# Supplementary Note: Sequential Mutations in a Minibinder Against a Clostridium DUF1871 Family Protein

The target is a DUF1871 family protein from Clostridium.

Target sequence: MEDRNGRINLIKVQKIINDWDPIGLMKHAPDDEYESEIIQIIHKLLDTDTVEELAKIIRDIFVQAFGEDMFCKTIEECMVVARNIMK

Starting minibinder sequence: MSPRDVLLERLRILFALNPELYEFRDEYLDLVEKAKSPKDVKALRQAVRELLKEAREIIKEYPEDEELVKEIRKAMIEVFESLLKFAEEVKNQ

Predicted structure:
């Protein structure tokens, strides 16, 4: 039984992450390629107070999932994504 | 070569470089050979992401062999890229 705000946050984060496509090996990743990372971001978002804090969380989630060889985005790029998620 | 055949070849290379993972080789190759639907390919993508995660952990145990580590990392990227191309082919059917 999820509330409306939880579903709106999921849709928003899904769109932001999928449009970002941070691994970018193909023109478009499958729409569900990042669903595990998105769920982790949503869970952490509840306890996250700042854009900088969320950016580090996003980076850590993707590095854990794909490694530093495949996830090459800078912390500054993660800050842009975090800002969009939190606004 | 078909995207499926490329993926199979890339996986064989990855397993050849990682004897610690070799016991799982036939299972992964079988998953690729049997994948026909987008649902099959989604399960395959999840399984391969776990395989690549295990390969990354193994690399950490052999940091002194820079050439082997480089080859394993190359193989991992090639597996994931070929997997996405295979997924695109199945989606477009």
């Amino acid at each position: 039984m999820e509330d409306r705000n939880g579903r709106i946050n999921l849709i928003k984060v899904q769109k932001i992450i999928n449009d970002w496509d941070p691994i970018g090996l193909m023109k478009h990743a499958p729409d569900d390629e990042y669903e595990s990372e998105i769920i982790q971001i949503i869970h952490k978002l509840l306890d996250t107070d700042t854009v900088e804090e969320l950016a580090k969380i996003i980076r850590d989630i993707f590095v854990q999932a794909f490694g530093e060889d495949m996830f090459c985005k800078t912390i500054e790029e993660c800050m842009v994504v975090a800002r969009n998620i939190m606004k | 070569m078909s995207p499926r055949d490329v993926l199979l070849e890339r996986l064989r290379i990855l397993f050849a470089l990682n004897p610690e993972l070799y016991e799982f080789r036939d299972e992964y190759l079988d998953l690729v050979e049997k994948a026909k639907s987008p649902k099959d390919v989604k399960a395959l993508r999840q399984a391969v992401r776990e395989l690549l995660k295990e390969a990354r952990e193994i690399i950490k145990e052999y940091p002194e062999d820079e050439e082997l580590v480089k080859e394993i990392r190359k193989a991992m990227i090639e597996v994931f890229e070929s997997l996405l191309k295979f997924a695109e082919e199945v989606k477009n059917q």

All structures and all changes in binding reported here are computer predictions; none was measured.

## R49E + K85D

The first candidate carried two charge reversals. In the starting design, R49 on the binder's helix 3 formed salt bridges with target residues E33 and E37, hydrogen-bonded to the backbone of E33 and packed against F66. K85 on helix 4 lay against M26. With R49E + K85D in place, the binder appeared to underperform the starting design by a wide margin in the predictions, and the start was retained. The model placed neither new side chain reliably, so no replacement contacts can be described. A likely contributor is repulsion between E49 and the target's glutamates, although the share owed to K85D is unknown.

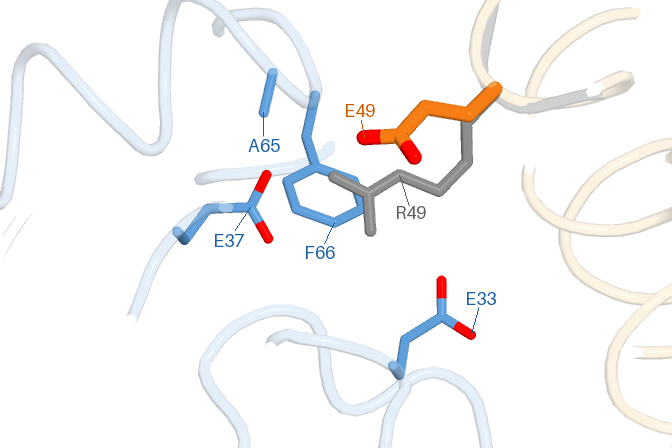
Close-up of R49E laid onto the earlier design's pose, with the old side chain in gray, the new one in orange and target residues E33, E37, A65 and F66 in blue. These views use one predicted model apiece and draw its polar contacts as dashes; some don't hold up in repeat predictions, and the text doesn't count them.

## I77P

The next candidate changed a single helix 4 residue of the starting design. I77 packed against M70 of the target, a contact between two nonpolar side chains. For I77P, the predicted verdict for binding was no change, and the starting design was kept. P77 made only faint contact with L25 and M70, while the binder's K53 newly packed against A65. The gain at K53 may have offset the weaker contact at position 77, though the contacts alone do not settle this.

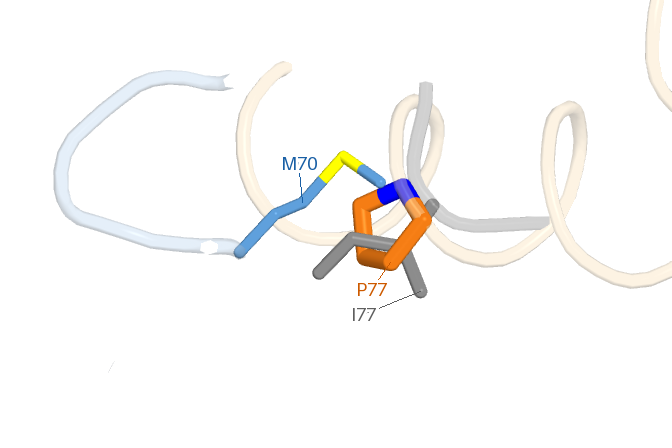
Close-up of I77P, with target residue M70 drawn.

## R49K

Position 49 was changed again, this time on its own and with the positive charge preserved. The arginine being replaced was the one that bridged E33 and E37, bonded to the backbone of E33 and rested on F66. The R49K variant, modelled in complex with the target, was seemingly a weaker binder, and the start remained the best design so far. No dependable pose was obtained for K49. Since charge was conserved, the loss suggests that arginine's larger, flat group, with its greater capacity for hydrogen bonding, matters here as well as its charge.

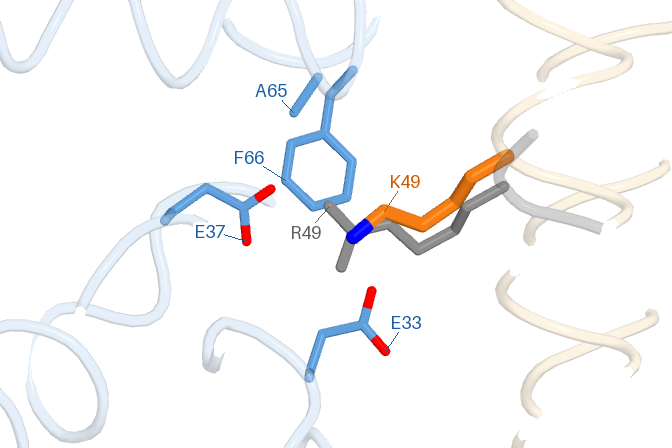
Close-up of R49K, with target residues E33, E37, A65 and F66 drawn.

## E88F

E88, on helix 4 of the starting design, lay against M26 of the target, placing an acidic side chain beside a nonpolar one. The mutation put a phenylalanine there. The E88F variant was predicted to gain affinity for the target, and it became the best design so far. F88 still packed against M26. Elsewhere, K53 gained a contact with A65 and F80 lost one with E33. The probable reason is that an aromatic ring suits a methionine neighbor better than a charged carboxylate does.

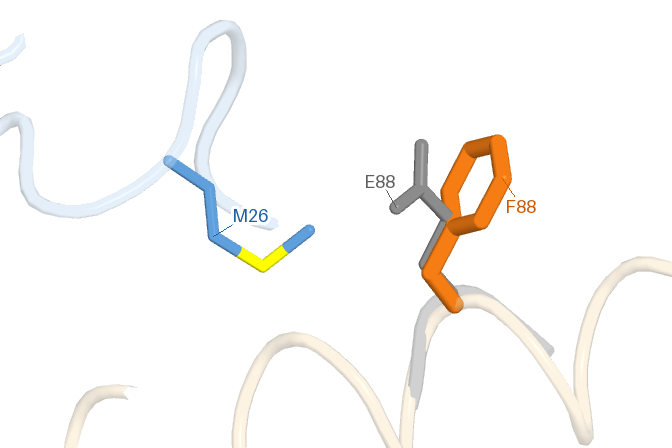
Close-up of E88F, with target residue M26 drawn.

## F80I + E81K

Two adjacent helix 4 residues were changed in the E88F design. F80 packed against a nonpolar group of target residues, I23, L25, F66 and M70, and E81 touched L25. F80I + E81K was evaluated for its predicted effect on binding to the target, and the call was strongly unfavorable. The E88F design was therefore retained. The modelled complex was too uncertain to show what I80 or K81 touched. Loss of the aromatic ring at position 80 may have contributed, but the pair does not separate that effect from the charge reversal at 81.

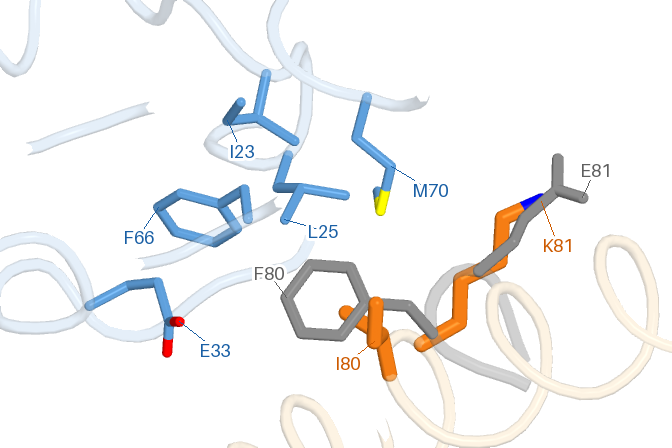
Close-up of F80I + E81K, with target residues I23, L25, E33, F66 and M70 drawn.

## R56L + K85W

This candidate, also built on the E88F design, altered one residue on each of two helices. R56 on helix 3 hydrogen-bonded to the backbone of A65 and F66 and packed against F66 and G67. K85 on helix 4 lay against M26. With R56L + K85W in place, the binder appeared to fall far short of the best design so far in the predictions, so E88F was again kept. Neither L56 nor W85 could be placed with confidence. Leucine cannot make the side-chain hydrogen bonds that arginine made, which is a plausible part of the loss; the tryptophan's part remains unresolved.

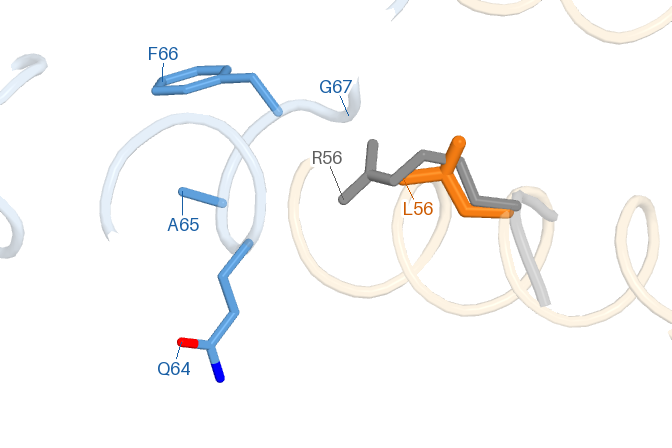
Close-up of R56L, with target residues Q64, A65, F66 and G67 drawn.

## F80Y + L84A

Position 80 was revisited in the E88F design, together with L84, one helical turn further along. F80 packed against I23, L25, F66 and M70, while L84 packed against M26 and P30. If F80Y + L84A was introduced, the predicted verdict for binding was improvement, and the double mutant became the best design so far. Y80 kept F66 and M70, and A84 now lay against A29. R45 on the binder gained a hydrogen bond to the backbone of D32 and packing against D32 and E33, but lost its packing on P30. K53 no longer reached A65, nor F88 M26. The new polar contacts of R45 may have compensated for the lost nonpolar ones. Neither mutation can be credited separately.

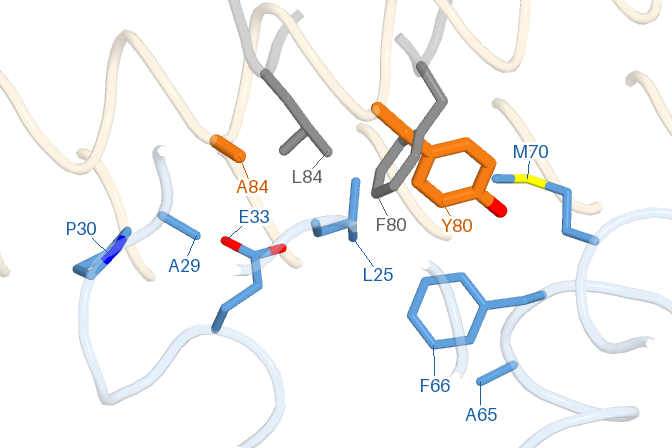
Close-up of F80Y + L84A, with target residues L25, A29, P30, E33, A65, F66 and M70 drawn.

## K42Q

In the F80Y + L84A design, K42 on helix 3 formed salt bridges with the target's D32 and E35. The mutation replaced it with glutamine, which is polar but uncharged. The K42Q variant, modelled in complex with the target, was seemingly a weaker binder, and its parent was retained. Q42 made only slight contact with E35. R45 lost its backbone hydrogen bond and its packing at D32, while Y80 gained a hydrogen bond to the backbone of A65. The simplest inference is that a neutral side chain could not replace the lysine's charge pairing with two acidic residues.

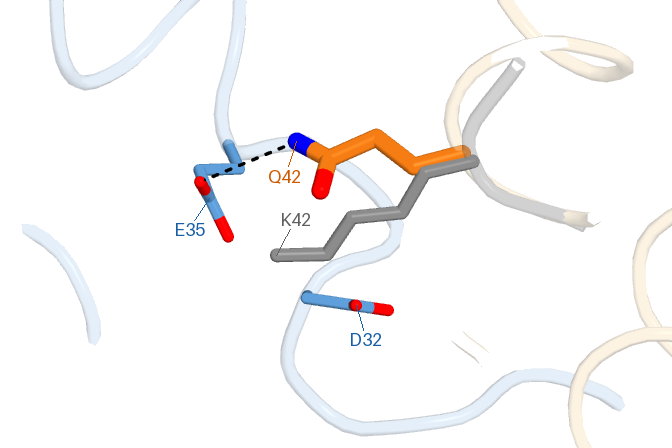
Close-up of K42Q, with target residues D32 and E35 drawn.

## R56K + A84K

Two lysines were introduced into the F80Y + L84A design. R56 hydrogen-bonded to the backbone of Q64, A65 and F66 and packed against F66 and G67; A84 sat against A29. The R56K + A84K variant was predicted to lose a great deal of affinity for the target, and the best design so far stayed unchanged. The model offered no trustworthy position for either lysine. Lysine has fewer hydrogen-bonding groups than arginine, and at 84 it is much bulkier than alanine. Either difference could have been responsible.

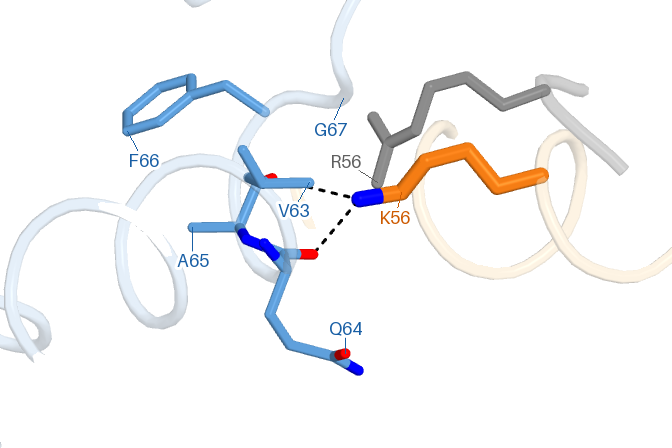
Close-up of R56K, with target residues V63, Q64, A65, F66 and G67 drawn.

## Y80W + A84H

Both residues of the earlier double mutant were changed again, each to a larger side chain. Y80 packed against F66 and M70, and A84 against A29. Y80W + A84H was evaluated for its predicted effect on binding to the target, and the call was markedly unfavorable. The F80Y + L84A design was carried forward. No reliable contacts emerged for W80 or H84. Added bulk at one or both positions may have been poorly accommodated, but the candidate does not show which.

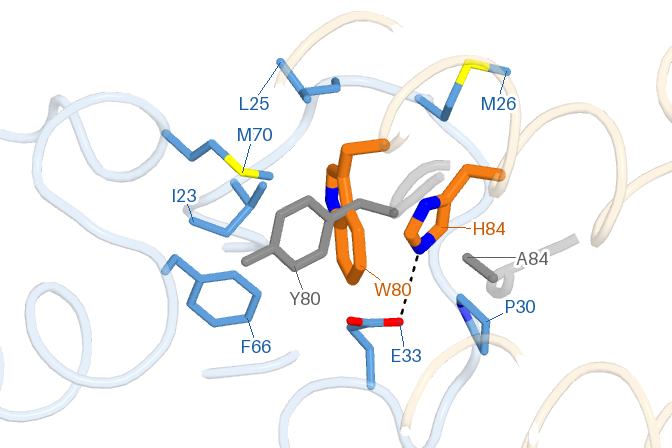
Close-up of Y80W + A84H, with target residues I23, L25, M26, P30, E33, F66 and M70 drawn.

## R73M

R73, near the start of helix 4, packed against the target's D69 and formed a salt bridge with it. Here methionine replaced it as a single mutation in the F80Y + L84A design. With R73M in place, the binder appeared to underperform the best design so far by a large predicted margin, and that design was kept. M73 had no dependable placement. Methionine is uncharged and cannot form a salt bridge with D69, which probably explains much of the loss.

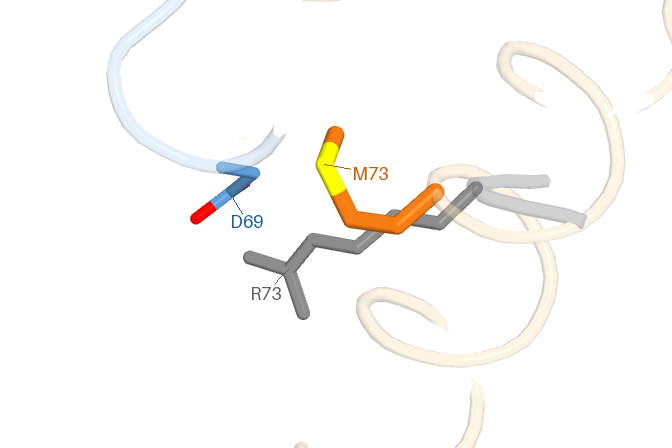
Close-up of R73M, with target residue D69 drawn.

## K91V

K91, toward the end of helix 4, made only light contact with P30, D31 and D32 in the F80Y + L84A design. Valine was substituted for it. If K91V was introduced, the predicted verdict for binding was no change, and the parent design was retained. V91 packed against P30. Y80 gained a hydrogen bond to the backbone of A65, and the backbones of K85 and target H28 became hydrogen-bonded, while R56 lost its bond to the backbone of F66. Nonpolar contact with the proline may have made up for the missing charge.

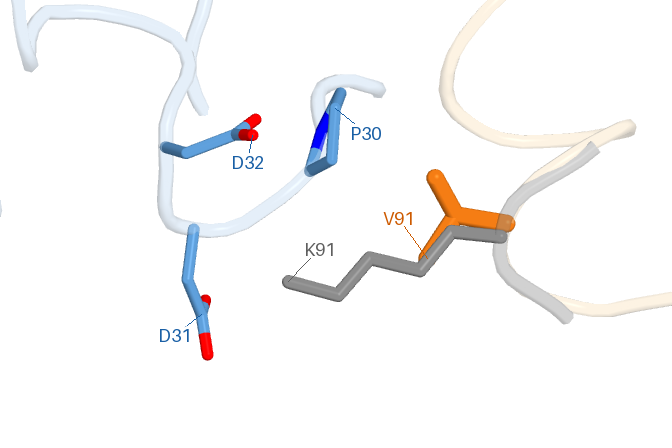
Close-up of K91V, with target residues P30, D31 and D32 drawn.

## F88W

By this stage F88 packed against H28, A29 and P30 of the target. The mutation exchanged its ring for the larger one of tryptophan, again in the F80Y + L84A design. The F88W variant, modelled in complex with the target, was seemingly no different as a binder, so phenylalanine was kept. W88 touched the same three residues, and Y80 gained a hydrogen bond to the backbone of A65. Both side chains are aromatic and nonpolar, which fits the similar result.

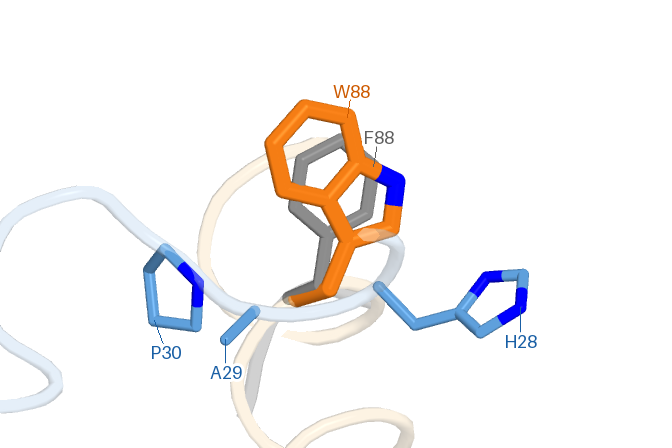
Close-up of F88W, with target residues H28, A29 and P30 drawn.

## I77P in the F80Y + L84A Design

The proline mutation was tried again, now in a background that already contained E88F, F80Y and L84A. As before, I77 packed against M70. The I77P variant was predicted to gain affinity for the target, and it became the best design so far. P77 retained the contact with M70, and Y80 gained a hydrogen bond to the backbone of A65. That bond may have helped, but it also appeared in candidates that did not improve, so the contacts do not fully explain the gain. Proline is also usually unfavorable within a helix, which makes this a result to generalize cautiously.

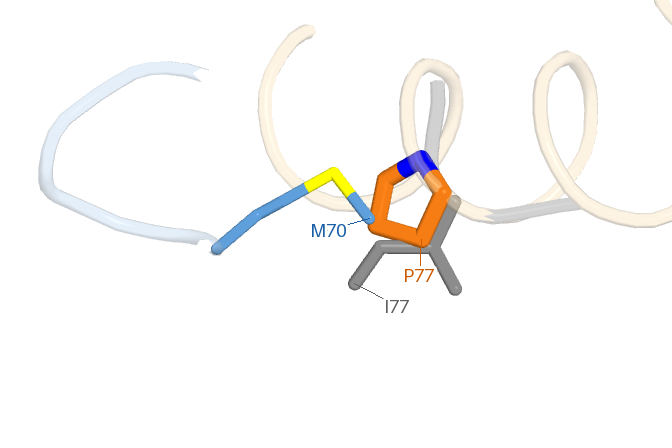
Close-up of I77P in the later background, with target residue M70 drawn.

## A84S + K91R

Two modest substitutions were made in the new I77P design. A84 packed against A29, and K91 packed against P30 and formed a salt bridge with D31. A84S + K91R was evaluated for its predicted effect on binding to the target, and the call was heavily unfavorable. The I77P design was retained. Neither S84 nor R91 was positioned reliably. Serine adds a polar group beside a nonpolar alanine, but that seems too small a change to account for so large a loss, and the cause remains open.

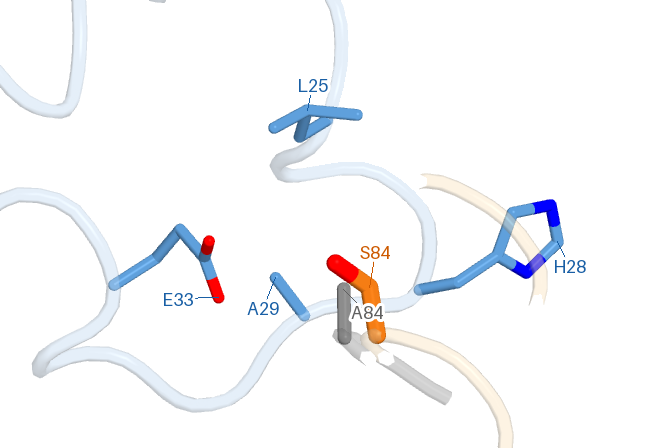
Close-up of A84S, with target residues L25, H28, A29 and E33 drawn.

## Q46E + R73K

The last candidate, also made from the I77P design, paired a helix 3 residue with no steady target contact, Q46, with R73, which packed against D69 and formed a salt bridge with it. With Q46E + R73K in place, the binder appeared to match the best design so far in the predictions, and the I77P design was kept. E46 still had no steady contact, and K73 preserved both the packing and the salt bridge at D69. Conserved positive charge at 73 is the likely reason.

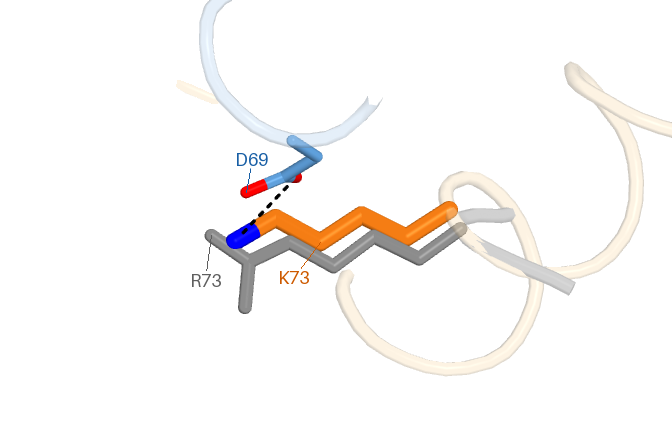
Close-up of R73K, with target residue D69 drawn.

## Final Design

The overall best design combined F80Y, L84A, E88F and I77P, and was predicted to bind far better than the starting design.

Final minibinder sequence: MSPRDVLLERLRILFALNPELYEFRDEYLDLVEKAKSPKDVKALRQAVRELLKEAREIIKEYPEDEELVKEIRKAMPEVYESLAKFAFEVKNQ

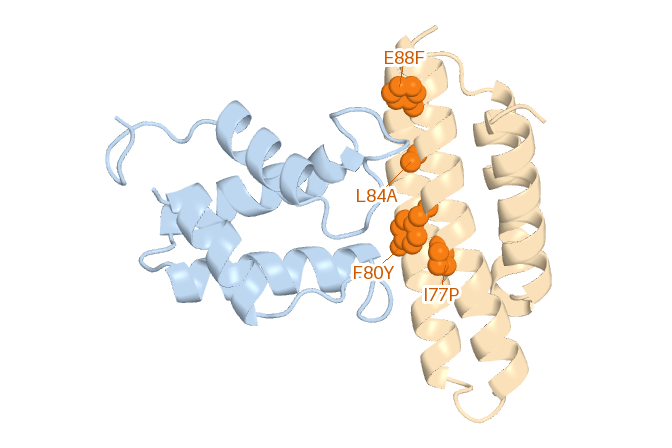
The whole final complex, with the target in pale blue, the binder in pale orange and the side chains that differ from the start shown as orange spheres.

## What This Target Wants From a Binder

The predictions favor a positively charged helix 3 facing the target's acidic residues. Position 49 calls for arginine, since even lysine was predicted to weaken binding, and position 42 favors lysine over neutral glutamine. R45 also bridges D32 and E33, but was never varied. Arginine is the safer choice at 56, where it reaches the backbone of residues 64 to 66; both replacements failed in the predictions, though each came with a second mutation.

On helix 4, position 73 needs a positive charge for D69: lysine appeared acceptable, methionine did not. Position 80 favors phenylalanine or tyrosine against F66 and M70, with isoleucine and tryptophan disfavored only in paired tests. Alanine is the best-supported choice at 84, although lysine, histidine and serine were likewise never tested there alone. An aromatic residue at 88 suits the nonpolar surface better than glutamate. Proline at 77 helped only in the later background, and position 91 tolerated valine.

The main things to avoid are losing positive charge opposite D32, E35 and D69, and treating arginine and lysine as interchangeable at 49.